# Mutating a nanobody against a YlxR family protein

The target is a YlxR family protein from a Chloroflexota bacterium.

Target sequence: MVLGGARGGPPRKHPVRSCVACRTARDKRELVRIVRTPDRRVVIDPTGRVAGRGAYLCADGSCWKVALQKGTITRALSTQLPPELVEHLNAGPVAREQGLGD

Starting nanobody, numbered sequentially along the chain: EVQLQASGGGFVQPGGSLRLSCAASGSIEIIGMIGWFRQAPGKEREFVSAIITLGEPESYYADSVKGRFTISRDNSKNTVYLQMNSLRAEDTATYYCAPMFIAGNKLRYFYWGQGTQVTVSS

Nothing here was measured in a lab: every structure and effect is a computed prediction.

## CDR3 and the helix around target His88

According to the prediction, M33Y/E58W/Y111L makes the binder much worse at holding the target. Binder Glu58 forms a salt bridge with target Arg49, and Tyr111 hydrogen-bonds to target His88 while resting against Ala91. Neither replacement can keep that polar chemistry, and position 33 adds bulk near target Pro46. The mutant finds no reliable pose, leaving the cause uncertain.

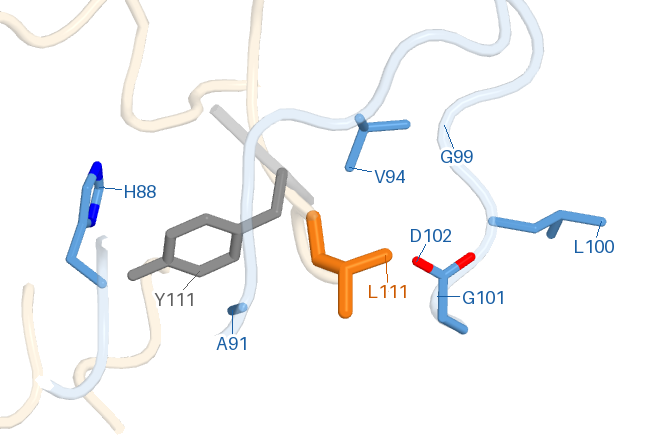
Y111L near target His88, Ala91 and Val94, with the old side chain gray, the new one orange and target residues blue. Only one of the repeated predictions is pictured each time, with dashes for its possible hydrogen bonds; the discussion ignores those that don't recur across predictions.

Predicted binding, given G104L/Y111N, drops. Binder Gly104 pairs backbones with target Arg29, perhaps in a shape that leucine adopts less easily, and asparagine lacks Tyr111's ring for covering target His88. No dependable pose emerges to show which matters.

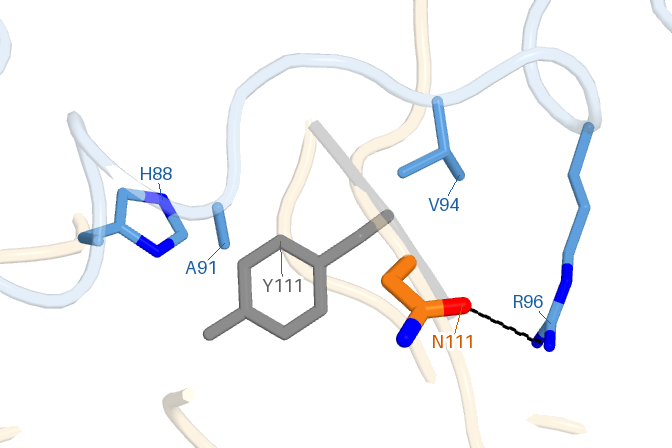
Y111N near target His88, Ala91 and Val94.

Incorporating Y109V/F110H is expected to reduce affinity. Both new residues form backbone hydrogen bonds with target Val94. However, binder Phe110 lies against target Ile44 and Trp64, whereas His110 keeps Trp64 and trades Ile44 for His88. A more polar ring may suit this greasy patch less well.

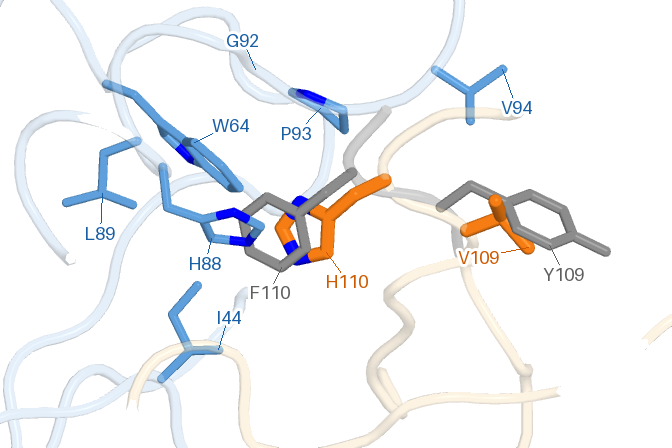
Y109V/F110H among target Ile44, Trp64, His88 and Val94.

## The CDR loops along target Arg41 to Pro46

The G32L/L54K/F101L mutant is a far weaker predicted binder than the best design so far, still the starting nanobody. Binder Leu54 sits on target Val43 and Val50, and Phe101 on Val32, Ala59 and Trp64. Putting a charge on one hydrophobic patch and removing a ring from the other could both hurt, as could crowding at position 32. The mutant cannot be placed with confidence.

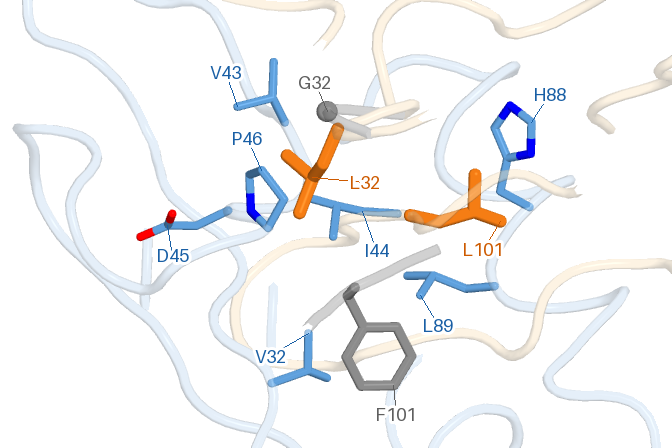
G32L/F101L laid onto the earlier design's pose, near target Val32, Ile44 and Pro46.

After I30N/Y111R, the computed affinity is much higher. Binder Ile30 pairs backbones with target Ile44 and touches Pro82, Glu84 and Leu85; Asn30 instead hydrogen-bonds to target Arg41. Arg111 gives up tyrosine's hold on target His88 and only grazes Val94, so that hold is evidently dispensable. Meanwhile, binder Phe101 gains target Ile44. The benefit may come from the loops resettling, though neither mutation is tested alone. Both carry forward.

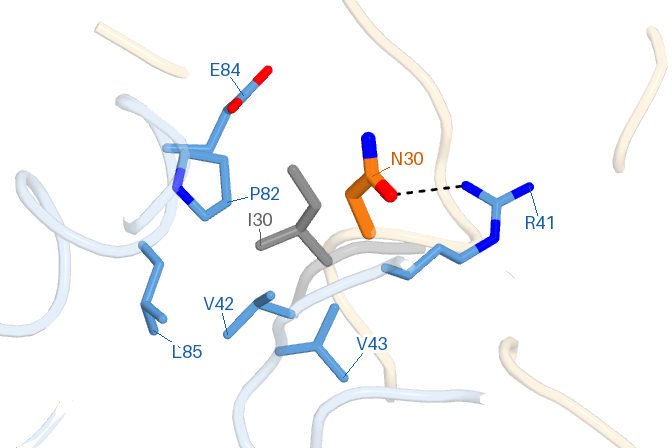
I30N near target Arg41, Pro82, Glu84 and Leu85.

The prediction has E29W/G32I making the binder much worse at holding the target. Binder Glu29's salt bridge with target Arg41 gives way to a tryptophan that scarcely engages. Ile32 presses on target Val43, Asp45 and Pro46, but binder Asn30 loses its bond to Arg41 and Ile52 leaves Pro46. The added bulk may displace its neighbors.

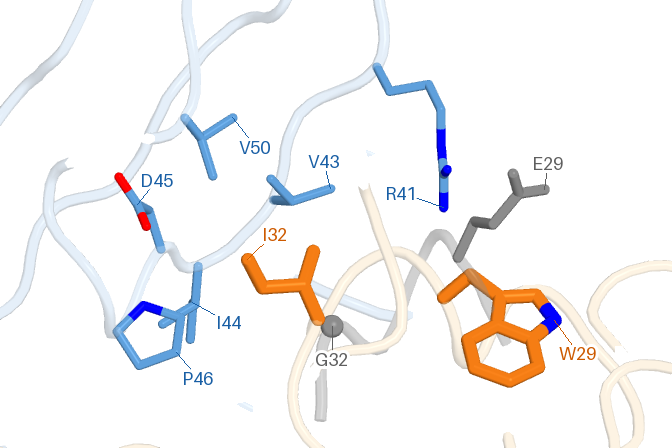
E29W/G32I beside target Arg41, Val43, Asp45 and Pro46.

Modelled binding, given L54T/I102S, falls sharply. Binder Leu54 now only skims the target around Val43, while Ile102 touches target Leu100 and makes a backbone bond to Pro46. Smaller, polar replacements plausibly give up hydrophobic cover, but there is no trustworthy pose to check.

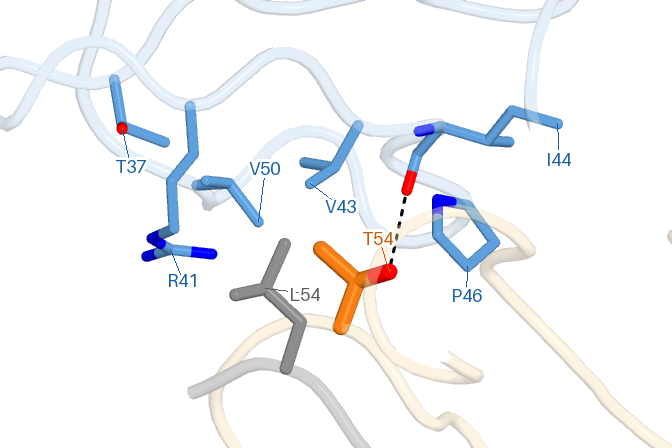
L54T near target Arg41, Val43 and Val50.

## CDR3 and the target's tail

Incorporating E29A/I102L/Y109A should boost affinity, according to the prediction. Binder Ala29 forfeits the salt bridge to target Arg41. Leu102 stays on target Leu100 but loses the backbone bond to Pro46. Ala109 drops tyrosine's hydrogen bond to target Gln98 and keeps the backbone pairing with Val94, which needs no large side chain. Binder Arg108 gains target Pro93, yet the contacts do not readily explain the improvement. This becomes the best design so far.

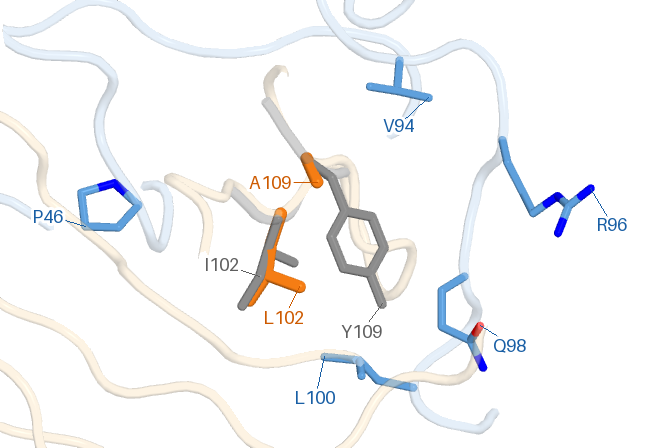
I102L/Y109A near target Pro46, Val94, Gln98 and Leu100.

The S27T/L54V/F110W mutant is a weaker predicted binder than the best design so far. The pose shifts: binder Thr27 makes a backbone hydrogen bond with target Glu84, and Val54 exchanges target Val50 for Arg41, Val43 and Pro46. Phe110 is nestled among target Ile44, Trp64, His88, Gly92 and Pro93, whereas the larger Trp110 lies along Glu87, His88 and Ala91. With so much moving, no single mutation can be blamed.

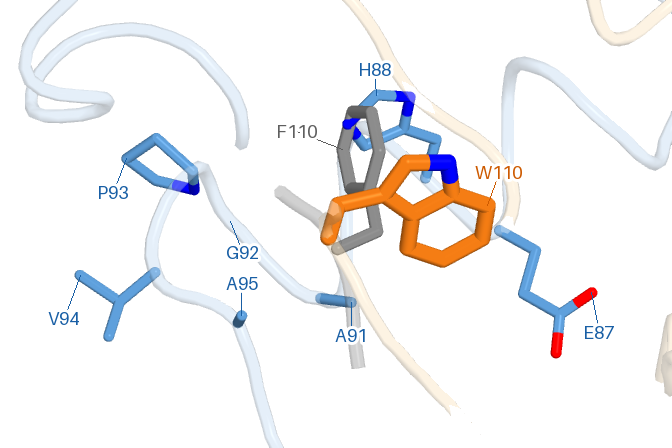
F110W beside target Glu87, His88, Ala91 and Pro93.

After F101L/R108K/A109L, the expected affinity is far lower, with no reliable pose. Binder Phe101 spans target Val32, Ile44, Trp64 and Pro93, which leucine may be too small to do. Arg108 forms a salt bridge with target Glu97 and bonds to the Val94 backbone; lysine keeps the charge but has less hydrogen-bonding capacity. Leu109 also adds bulk beside Val94.

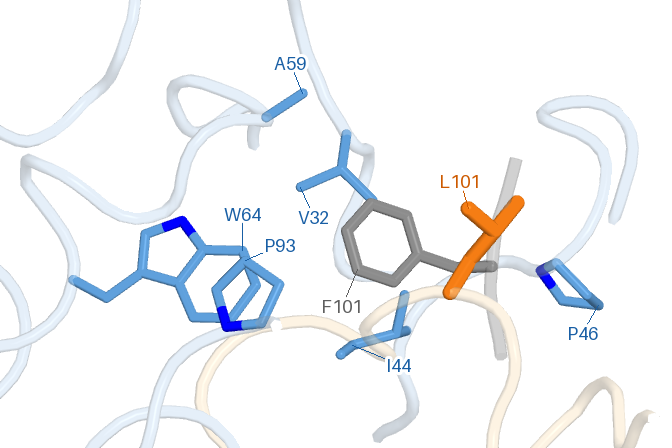
F101L laid onto the earlier design's pose, among target Val32, Ile44, Trp64 and Pro93.

According to the prediction, L102R/N105G leaves the binder much worse at holding the target. Binder Leu102 rests on target Leu100, and Asn105 hydrogen-bonds to that residue's backbone and to target Asp102. Arg102 and Gly105 keep only glancing contacts, and binder Arg108 and Phe110 both leave target Pro93. A flexible glycine may loosen CDR3 just as it loses its grip on the tail.

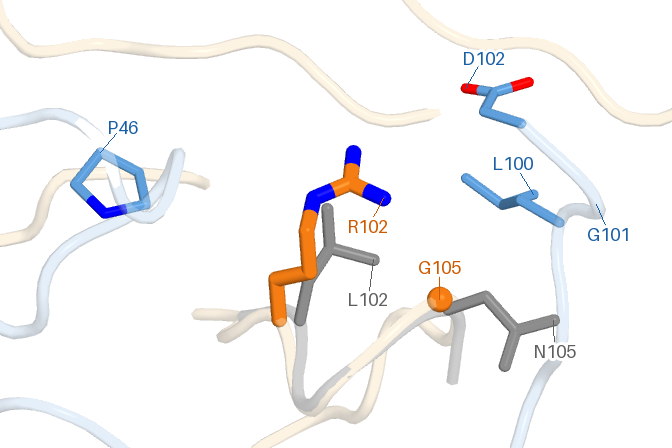
L102R/N105G near target Pro46, Leu100 and Asp102.

## The surface around target Trp64 and His88

Computed binding, given P99I/F101M/A103Y, drops steeply, and the mutant has no convincing placement. Binder Pro99 touches target His88 and probably stiffens the base of CDR3. Methionine lacks Phe101's flat face for the patch at target Trp64, and tyrosine may crowd the spot where Ala103 brushes target Arg29 and Ala59.

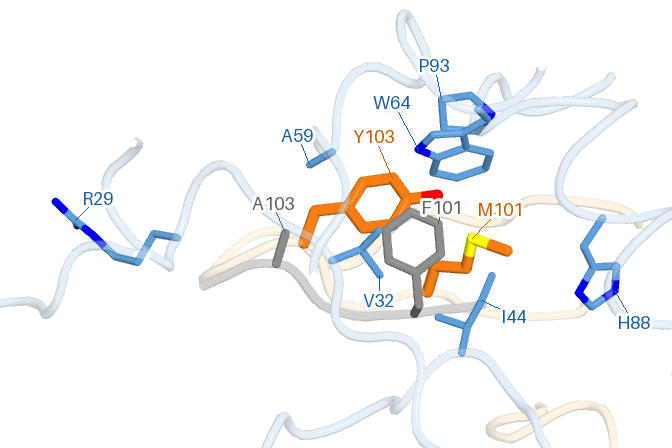
F101M/A103Y near target Arg29, Val32, Ala59 and Trp64.

Incorporating I52S/L102R/F110W is predicted to raise affinity. In a shifted pose, binder Ser52 keeps target Pro46 but releases Thr47. Arg102 leaves target Leu100 to lie against Pro46 and Thr47, hydrogen-bonding to the Pro46 backbone. Trp110 again moves onto target Glu87, His88 and Ala91. L102R and F110W each appeared in a losing mutant, so context matters: the smaller Ser52 may make room for the arginine. All three carry forward.

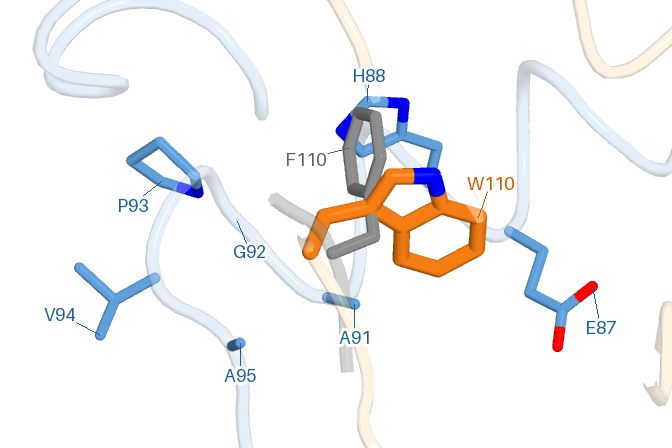
F110W near target Glu87, His88 and Ala91.

The A29S/I34V/W110I mutant is a much weaker predicted binder than the best design so far. Binder position 29 stays on target Arg41, and position 34 has no lasting target contact either way. Ile110 keeps target His88 but loses Glu87 and Ala91, suggesting that this helix face prefers a broad ring. The pose also shifts, and binder Arg102 loses its bond to target Pro46.

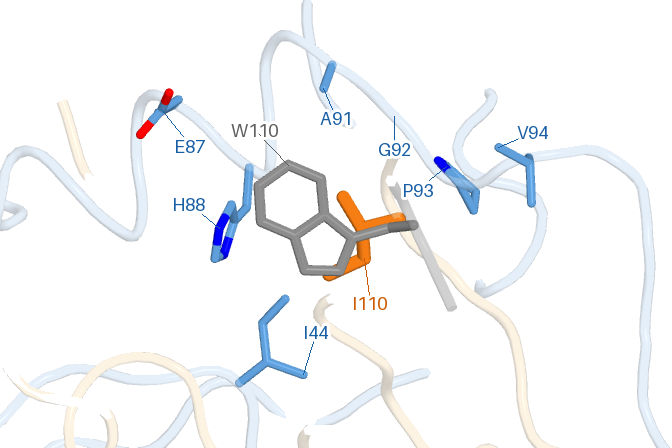
W110I beside target Glu87, His88 and Ala91.

## CDR2 and target Val43

After L54D/R102I, the modelled affinity is far lower, and no credible pose remains. Aspartate puts a charge where binder Leu54 covers the hydrophobic target Val43. Isoleucine, though acceptable at 102 in earlier designs, cannot supply arginine's side-chain hydrogen bond to target Pro46.

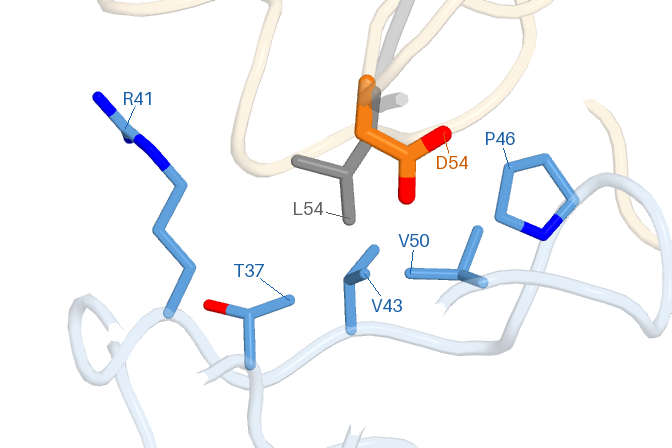
L54D laid onto the earlier design's pose, near target Arg41, Val43 and Val50.

By the prediction, L54F/R108Q makes the binder much worse at holding the target. Binder Phe54 extends leucine's contact with target Val43 to Thr37, Arg41 and Val50, while position 108 only skirts the target near Pro93 before and after. The contacts do not explain the loss, although removing a positive charge near target Glu97 might contribute.

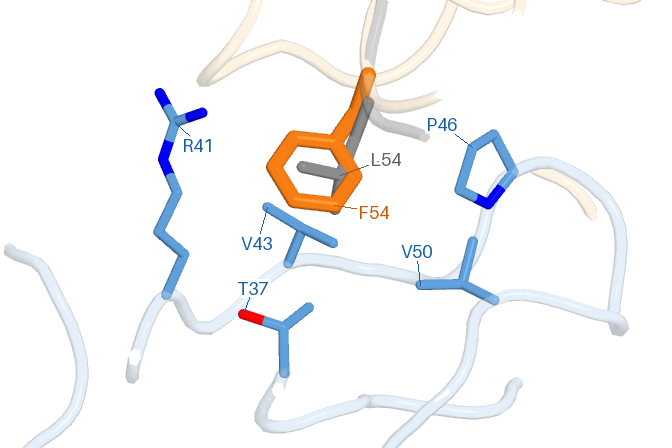
L54F among target Thr37, Arg41, Val43 and Val50.

## What this target wants

The best design overall carries E29A/I30N/I52S/I102R/Y109A/F110W/Y111R. It has a confidently modelled interface and is predicted to bind far better than the start.

Final sequence: EVQLQASGGGFVQPGGSLRLSCAASGSIANIGMIGWFRQAPGKEREFVSAISTLGEPESYYADSVKGRFTISRDNSKNTVYLQMNSLRAEDTATYYCAPMFRAGNKLRAWRWGQGTQVTVSS

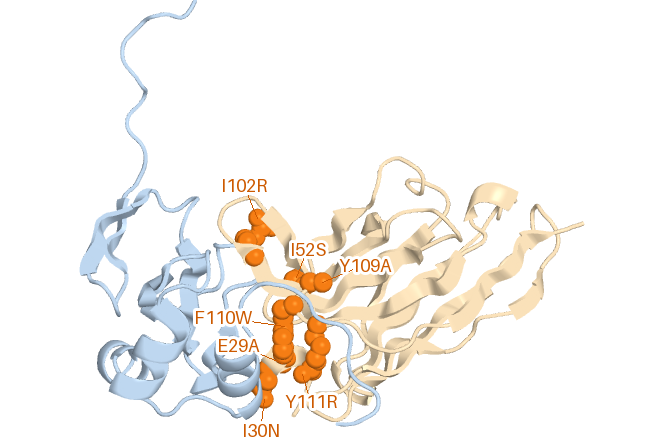
The whole final complex, with the target pale blue, the binder pale orange and side chains that differ from the start as orange spheres.

Because mutations came in groups, these preferences are inferences. The predictions favor aromatic rings in CDR3: Phe101 against target Val32, Ile44, Trp64, His88 and Pro93, and Trp110 along Glu87, His88 and Ala91. They also favor a medium hydrophobic side chain, Leu54, on target Val43. Every mutant that replaced Phe101 or Leu54 fared worse.

Around that core, the favored design uses complementary polar groups. Binder Ser27 and Asn30 hydrogen-bond to target Arg41, and Arg102, alongside a small Ser52, reaches the target Pro46 backbone. Binder Glu58, Arg111 and framework Arg45 form salt bridges with target Arg49, Glu87 and Glu97, respectively. Alanine suffices at binder positions 29 and 109.

The predictions argue against bulk at binder Gly32 or Gly104, charge at 54, a non-aromatic residue at 101 or 110, and replacing Arg108. Extra contacts alone do not guarantee better predicted binding.